The target is a type II toxin-antitoxin system PemK/MazF family toxin from Halobacteria.

Target sequence: MKRDADGEIVAFERGDVVWGVDPFKQDSHGTTESPDGGVAPRPWLVISTEAVPFHPEQYLCLTLTTRTWHEDAIPLAADDWVVGGAPAESSILPWSLSAIKHTFLDTTGELVARLDSVPDDDLPETGYQGQLDAAVTDAATQHIIDYLDASLHA

Starting minibinder sequence: SDEEEQEEIDEMYMEIFKENVKELVEEMDEILENPDLDNDEKFKFVLVLMKALIKLFFEVLRNVEDEEKKLEAFDIYSYNSQRFLDVLFKLKS

In silico complex, binder last:
């Protein structure tokens, strides 16, 4: 990720993993949570570059999960992280392509502070979790490319 | 002129994109309401529709040149892809 001279996060980069809101529960401005409080933040892997329209205002992302998935999930090892890491085993869901606005990503730590796993006296400054190695990010992106090339008819 | 022709092409791709996205959502709703399908079967069929949505999104981005129309396509994709993802997660919960 990139910071400006004042230390503010101004852009995320391909391979960055950052917590953010579930966009389905957002209004057109991307900050509204569900009234029932049922939507937890998600870790998003940025797979796009500055070539995507309106970078760095929005990104293409895949989500990470700790659930057991059988189809197409890409398990992450500790050495797949070039920065940071996850406390539990995680996988990338390569079909989970989402278009995420920068303002939905946790640049302040407010979303990640609501996670039960974060102690009240050790709050992180941001929801930035780290960066994945290019090889695993490329492997996940290759699934998207394969979907574009494949026939979707039975 | 070439500019007028490209604007007509952009409008055509946006109209096709919006229409096809609406059809994919309707197909997803029909799958979810089908009593003859279990959740594993529903998941597999909805995943095919999600992959089709991805393909439609990149097709419109590849062929549309107008940046405001690209932004609209991003907004449409963002809203609809999250609906498909929410469904897929619920079917596997």
């Amino acid at each position: 990720m990139k910071r400006d001279a004042d230390g503010e996060i101004v852009a995320f980069e391909r391979g960055d993993v950052v917590w953010g809101v579930d966009p389905f529960k957002q209004d057109s401005h991307g900050t509204t949570e569900s009234p029932d409080g049922g939507v937890a933040p998600r870790p998003w892997l940025v797979i796009s570059t500055e070539a995507v329209p309106f970078h760095p205002e929005q990104y293409l992302c895949l989500t990470l999960t700790t659930r057991t998935w059988h189809e197409d999930a890409i398990p992450l090892a500790a050495d797949d992280w070039v920065v940071g890491g996850a406390p539990a085993e995680s996988s990338i869901l390569p079909w989970s392509l989402s278009a995420i606005k920068h303002t939905f990503l946790d640049t302040t730590g407010e979303l990640v502070a609501r996670l039960d796993s974060v102690p009240d006296d050790d709050l992180p400054e941001t929801g930035y979790q780290g960066q994945l190695d290019a090889a695993v990010t490329d492997a996940a992106t290759q699934h998207i490319i394969d979907y574009l090339d494949a026939s979707l008819h039975a | 002129s070439d500019e007028e022709e490209q604007e007509e092409i952009d409008e055509m791709y946006m109209e096709i994109f919006k229409e096809n996205v609406k059809e994919l959502v309707e197909e997803m709703d029909e799958i979810l309401e089908n009593p003859d399908l279990d959740n594993d079967e529903k998941f597999k069929f909805v995943l095919v529709l999600m992959k089709a949505l991805i393909k439609l999104f990149f097709e419109v981005l590849r062929n549309v040149e107008d940046e405001e129309k690209k932004l609209e396509a991003f907004d449409i994709y963002s809203y609809n892809s999250q609906r498909f993802l929410d469904v897929l997660f619920k079917l596997k919960s």

All structures and binding outcomes described here are computed predictions, not measurements.

The first variant, Leu88Ile, leaves predicted affinity essentially unchanged. Leu88, in the binder's third helix, rests against the target's Trp95, and isoleucine keeps that contact while also reaching Trp69. The two isomers appear to suit this aromatic surface about equally well. The starting design remains the running best.

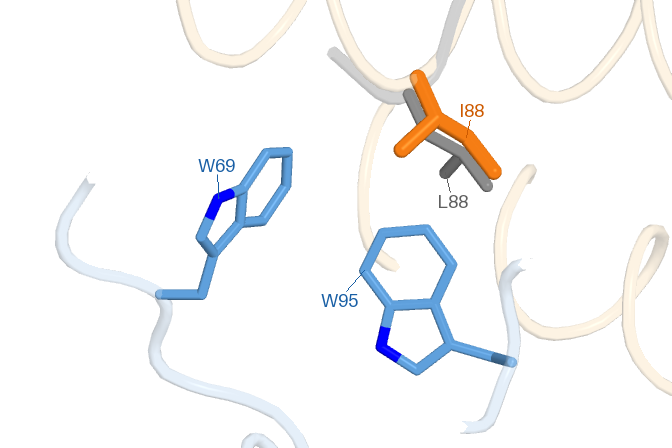
Leu88Ile beside the target's Trp69 and Trp95, with the old side chain in gray, the new one in orange and target residues in blue. Throughout, dashed lines are the polar contacts of just the one model drawn; the text goes by what most predictions agree on, which may be fewer bonds.

At the same position, Leu88Arg brings a large predicted loss and is set aside. The model cannot place this variant on the target with confidence, so there are no new contacts to interpret. Since leucine and isoleucine both serve, the surface of the target's Trp95 probably favors a compact hydrocarbon over a long, charged side chain.

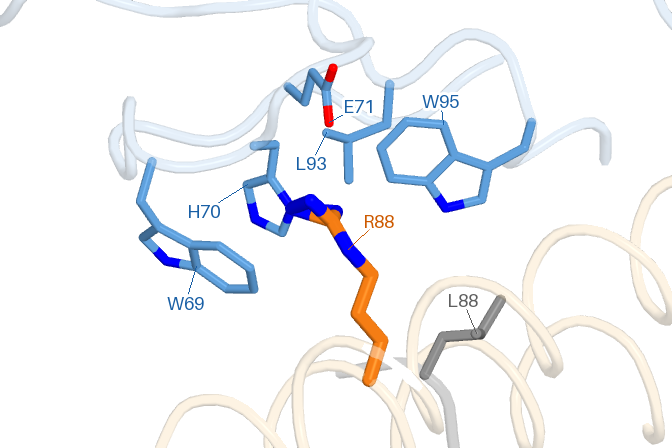
Leu88Arg with the target's Trp69, His70, Glu71, Leu93 and Trp95.

Lys92Gln is expected to enhance affinity. Lys92 lies in the binder's C-terminal tail, against the target's Trp69. Glutamine retains that contact and also meets the target's His70, forming a hydrogen bond with it. Elsewhere, binder Lys55 gains a hydrogen bond to the backbone of target Ala150, while binder Phe43 and Phe89 lose touch with Trp69. The benefit may come from the new interactions or from removing a positive charge beside this target loop. This variant becomes the running best.

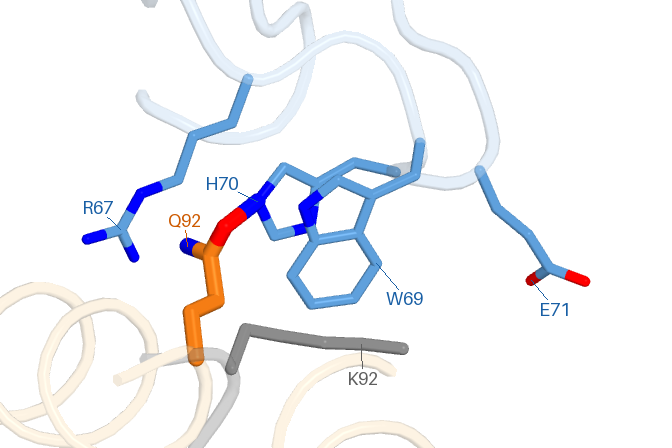
Lys92Gln with the target's Arg67, Trp69, His70 and Glu71.

With Lys51Tyr, the design is far less likely to bind, by the model. In the binder's second helix, Lys51 forms a salt bridge with the target's Asp72 and lies along Tyr147 and Leu152. Tyrosine touches the target's Trp95, Tyr147 and Leu148 but cannot supply the charge, and binder Lys55 also loses its backbone hydrogen bond. Aromatic contact seems a poor exchange for the ion pair, so lysine stays.

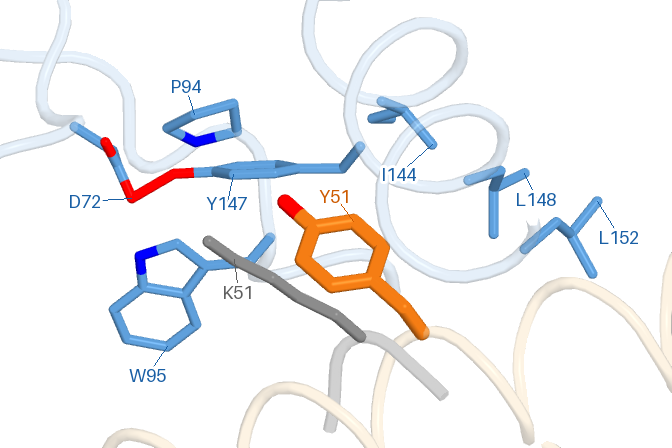
Lys51Tyr with target residues including Asp72, Trp95, Tyr147, Leu148 and Leu152.

Ser78Asn is expected to reduce affinity and is not kept. From the third helix, Ser78 touches the target's Phe24 and hydrogen bonds to the backbone of Ala99. Asparagine is left with only a packing contact to Ala99. Although both residues are polar, the longer amide probably cannot adopt the geometry that the small hydroxyl achieves so close to the target's main chain.

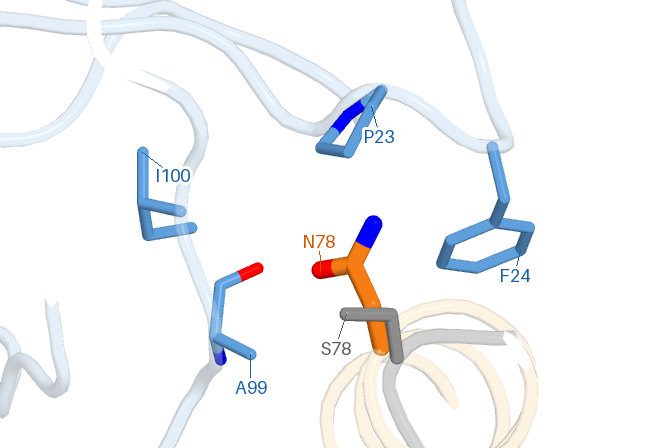
Ser78Asn with the target's Pro23, Phe24, Ala99 and Ile100.

A large predicted loss follows from Leu47Tyr. Leu47, in the second helix, sits against the target's Trp95. Tyrosine preserves this contact and adds a hydrogen bond to the target's Asp72, but binder Lys51 loses its salt bridge to that same aspartate, and binder Lys55 its bond to target Ala150. The tyrosine may displace a better partner for Asp72, a cost that contacts gained elsewhere do not repay. Leucine is retained.

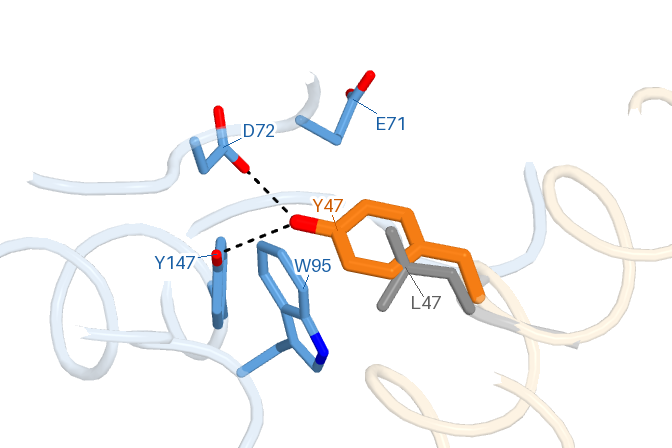
Leu47Tyr with the target's Glu71, Asp72, Trp95 and Tyr147.

Phe58Leu is expected to reduce affinity sharply. The ring of Phe58, also in the second helix, lies among the target's Leu60, Leu97 and Leu148, whereas leucine only grazes Ile144. The substitution preserves hydrophobic character, but the smaller side chain apparently leaves this nonpolar pocket underfilled. The running best keeps its phenylalanine.

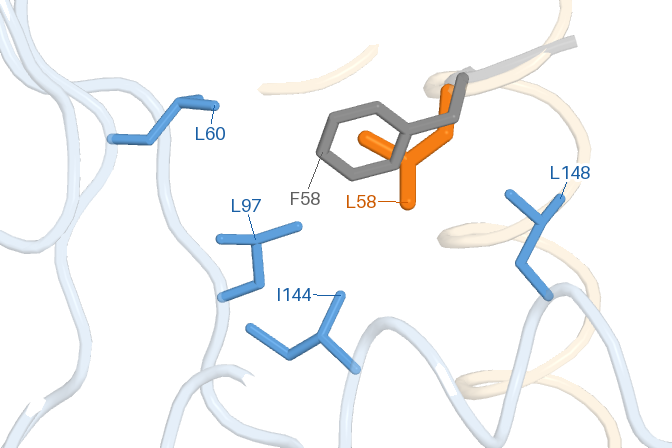
Phe58Leu with the target's Leu60, Leu97, Ile144 and Leu148.

The model rates Leu71Thr much less likely to bind, and it too is dropped. Both side chains touch the target's Phe54 from early in the third helix, although in the variant binder Phe74 leaves Phe54 and meets target Leu60. The direct contacts explain little. Threonine may cover the aromatic ring less well, and its β-branched shape is also less favorable in a helix.

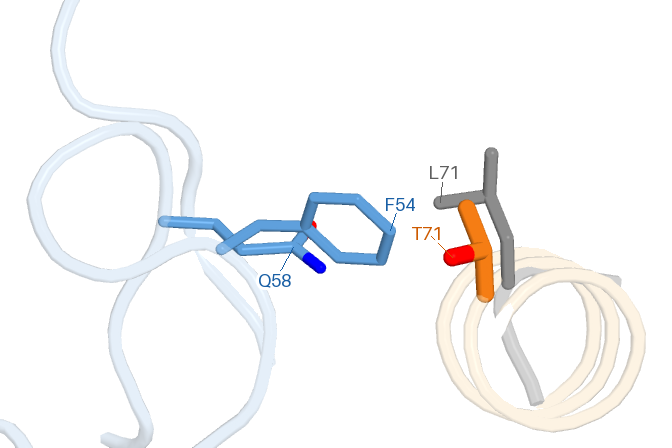
Leu71Thr with the target's Phe54 and Gln58.

Phe74Trp gives a predicted loss. One helical turn beyond Leu71, Phe74 fits among the target's Pro53, Phe54, Gln58 and Ala99. Tryptophan trades Pro53 for Leu60 and adds a hydrogen bond to Gln58. These contacts do not obviously account for the decline, though the larger indole may fit the site less comfortably. Phenylalanine remains in place.

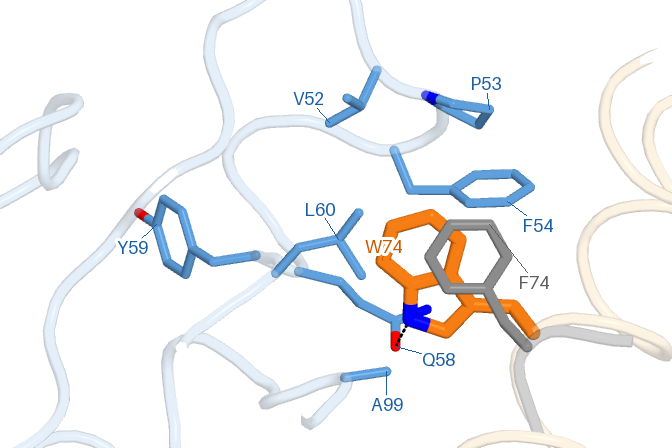
Phe74Trp with target residues including Pro53, Phe54, Gln58, Leu60 and Ala99.

Asp29Glu makes no appreciable difference to predicted affinity. The position belongs to the binder's first helix, and neither acid makes a lasting contact with the target. A conservative substitution outside the interface has little to act on, and the running best is unchanged.

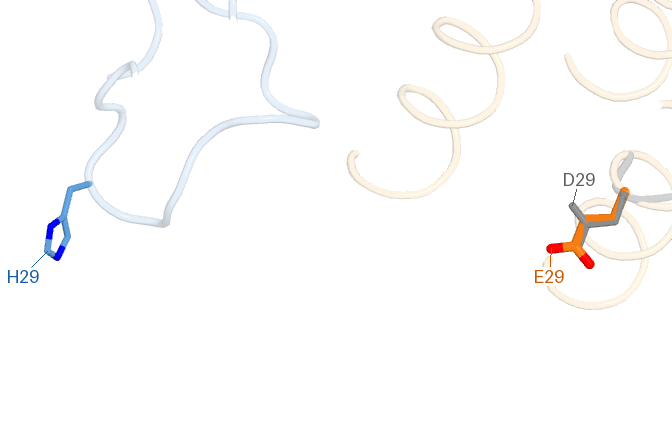
Asp29Glu with the target's His29.

Gln92His is about as likely to bind as the running best, by the model. Glutamine contacts the target's Trp69 and His70 and hydrogen bonds to the latter, while histidine merely brushes Thr68, Trp69 and His70. The hydrogen bond therefore seems dispensable. Both residues are largely uncharged, which suggests that the earlier predicted gain owed more to removing lysine. Gln92 is kept.

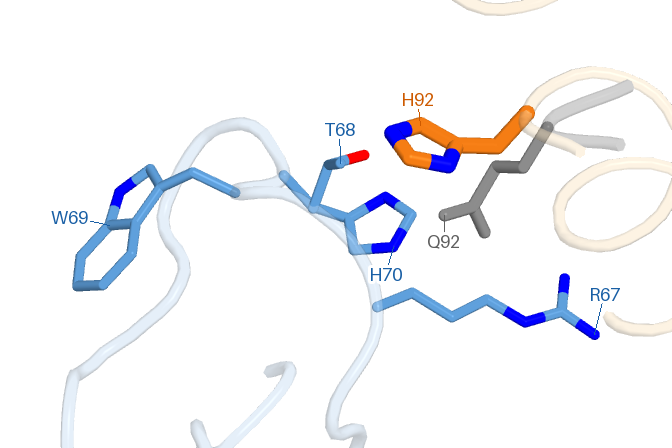
Gln92His with the target's Arg67, Thr68, Trp69 and His70.

For Lys55Ile, the predicted loss is large. Lys55 extends from the second helix across the target's Leu148 to hydrogen bond with the backbone of Ala150. Isoleucine touches Leu148 and Ser151 but has no polar tip. Lysine may suit the end of this target helix because it combines a hydrocarbon stem with a charged group able to reach exposed oxygen atoms. The substitution is not adopted.

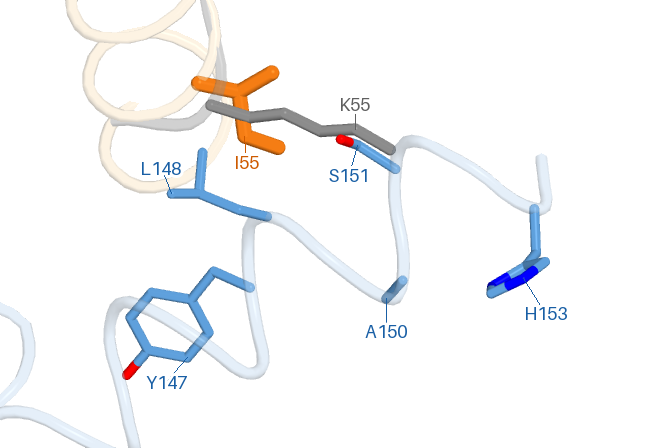
Lys55Ile with the target's Tyr147, Leu148, Ala150, Ser151 and His153.

Lys70Leu makes the design more likely to bind, by the model. Near the start of the third helix, Lys70 lies against the target's Pro53 and Phe54; leucine contacts Phe54 alone, plausibly offering the ring a better nonpolar partner. Farther along the helix, binder Asp75 gains a salt bridge to target Lys101, and binder Tyr77 and Ser78 settle against target Ser98 and Ala99, respectively. The gain is predicted even though binder Lys55 loses its bond to target Ala150 and binder Phe58 leaves target Leu60, so neither contact seems essential in itself. The running best now carries Lys70Leu/Lys92Gln.

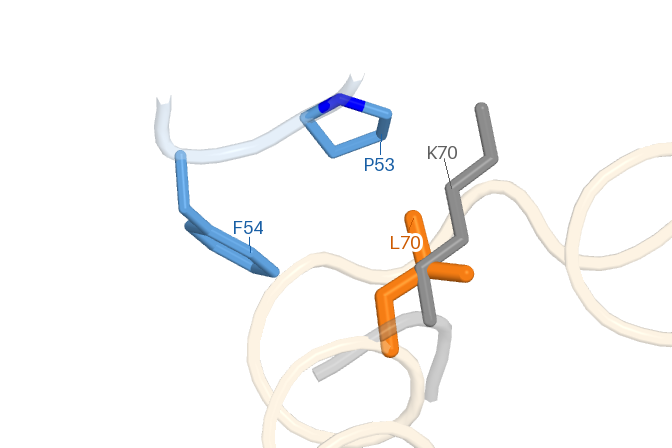
Lys70Leu with the target's Pro53 and Phe54.

Tyr77Phe is predicted to be neutral. Tyr77, in the middle of the third helix, lies over the target's Leu97 and Ser98 and hydrogen bonds to the Leu97 backbone. Phenylalanine keeps the packing without that bond, while binder Ser81 gains a hydrogen bond to target Ser98. Either the ring provides most of the value or the new bond compensates for the old. Tyrosine stays.

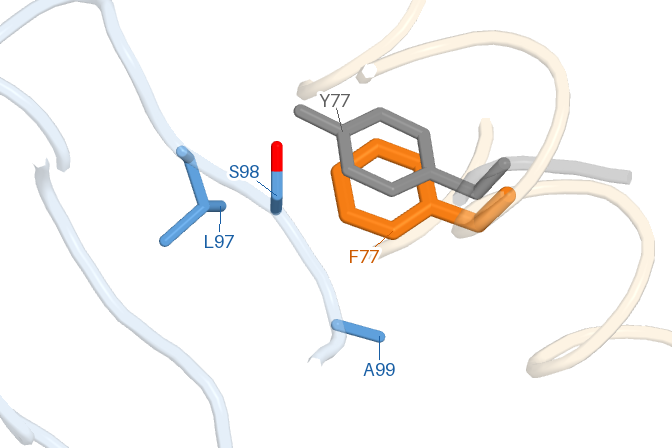
Tyr77Phe with the target's Leu97, Ser98 and Ala99.

Affinity is expected to fall steeply with Leu85Tyr. Two turns farther along the same helix, Leu85 nestles against the target's Trp44, Trp95 and Ser96. Tyrosine gives up Trp44 and extends to Arg42, Thr63 and Leu93. Meanwhile, binder Asp75, Ser78 and Gln82 lose contacts with target Lys101, Ala99 and Trp44, respectively. The ring may be too bulky to let the helix sit properly, and the variant is discarded.

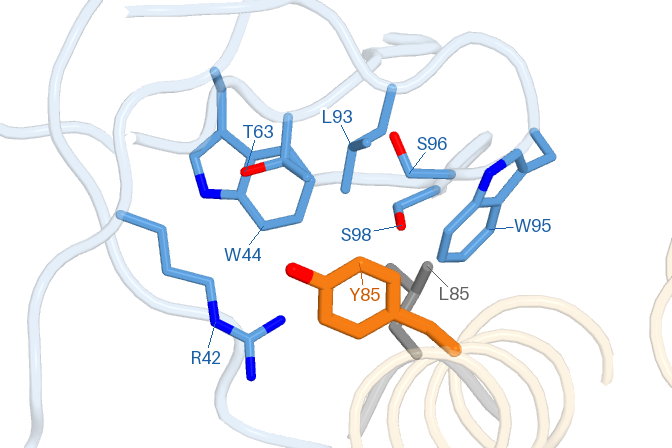
Leu85Tyr with target residues including Arg42, Trp44, Thr63, Leu93, Trp95 and Ser96.

Ser81Leu leaves the design far less likely to bind, by the model, and is not retained. Ser81, in the third helix, makes only light contact with the target's Leu97 and Ser98, and the leucine variant has no reliably predicted arrangement on the target. A likely reason is crowding: a lightly touching serine may occupy a gap too narrow for a larger residue.

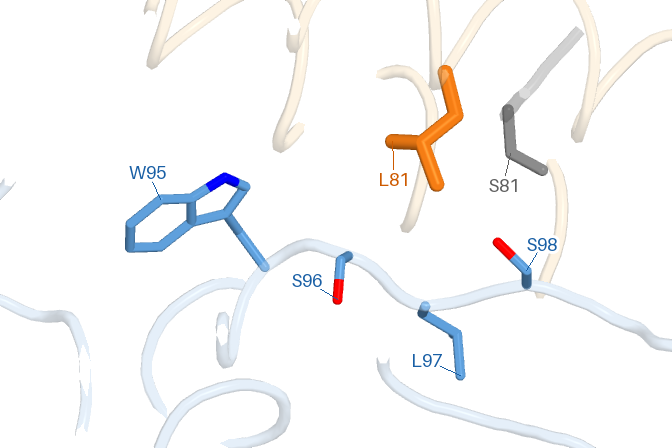
Ser81Leu with the target's Trp95, Ser96, Leu97 and Ser98.

Asp75His yields neither a predicted gain nor a loss. Asp75, in the third helix, forms a salt bridge with the target's Lys101, whereas histidine finds no stable partner. This ion pair seems to contribute little, perhaps because water competes for both charges. The running best keeps aspartate.

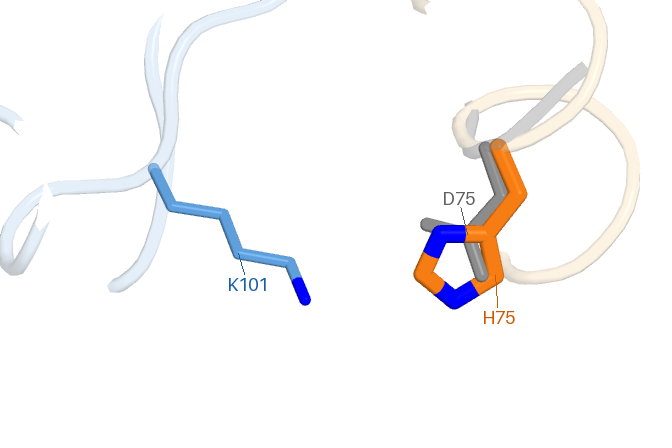
Asp75His with the target's Lys101.

Leu85Trp is expected to reduce affinity greatly. Like tyrosine, tryptophan keeps contact with the target's Trp95 and Ser96 and reaches Arg42 and Thr63, but abandons Trp44. Binder Gln82 again loses Trp44 as well, and binder Phe58 leaves target Ile144. The similar behavior of the two aromatic residues suggests a site sized for leucine, which is retained.

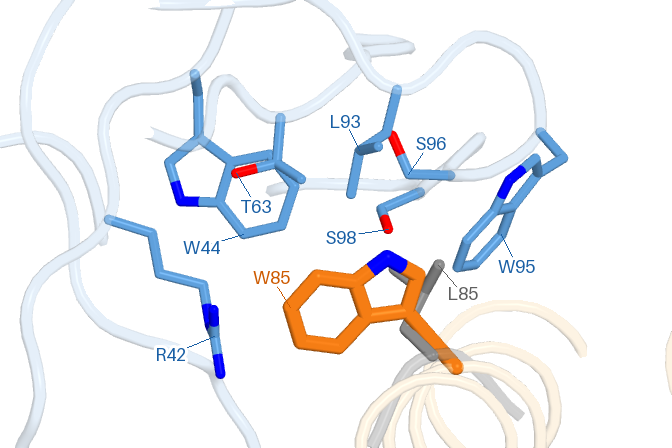
Leu85Trp with target residues including Arg42, Trp44, Thr63, Leu93, Trp95 and Ser96.

The best design overall is Lys70Leu/Lys92Gln. It has a confidently modelled interface and shows a large predicted gain over the starting design.

Final sequence: SDEEEQEEIDEMYMEIFKENVKELVEEMDEILENPDLDNDEKFKFVLVLMKALIKLFFEVLRNVEDEEKLLEAFDIYSYNSQRFLDVLFKLQS

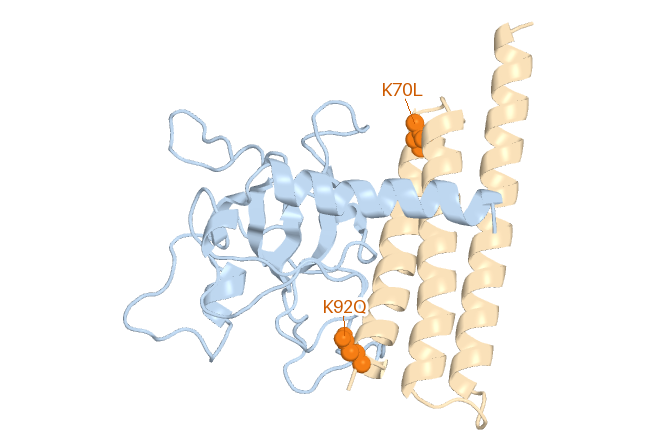
The final complex, with the target in pale blue, the binder in pale orange and the Lys70Leu/Lys92Gln side chains as orange spheres.

Against this target, the predictions favor closely fitted nonpolar side chains along the binder's second and third helices. Leu47, Leu85 and a leucine or isoleucine at position 88 cover the target's Trp95. Phe58 fills the pocket around the target's Leu97, Ile144 and Leu148, while Leu70, Leu71 and Phe74 gather around its Phe54. Either tyrosine or phenylalanine serves at binder position 77. Binder Phe43, Ile54, Phe57 and Phe89 also line the modelled interface, though their importance is untested.

Among the binder's polar residues, the predictions favor Lys51 opposite the target's Asp72, Lys55 near the end of its C-terminal helix, and small serines at 78 and 81, where the binder passes close to target Leu97, Ser98 and Ala99. Glutamine or histidine is preferred to lysine at binder position 92, and the charge at 75 appears optional.

The changes to avoid in the binder, by the model, are larger rings at 47, 74 and 85, bulkier residues at 78 and 81, smaller ones at 58 and 71, arginine at 88, and hydrophobic replacements for Lys51 or Lys55. An added hydrogen bond or a wider spread of contacts is not predicted to help when it comes at the expense of fit.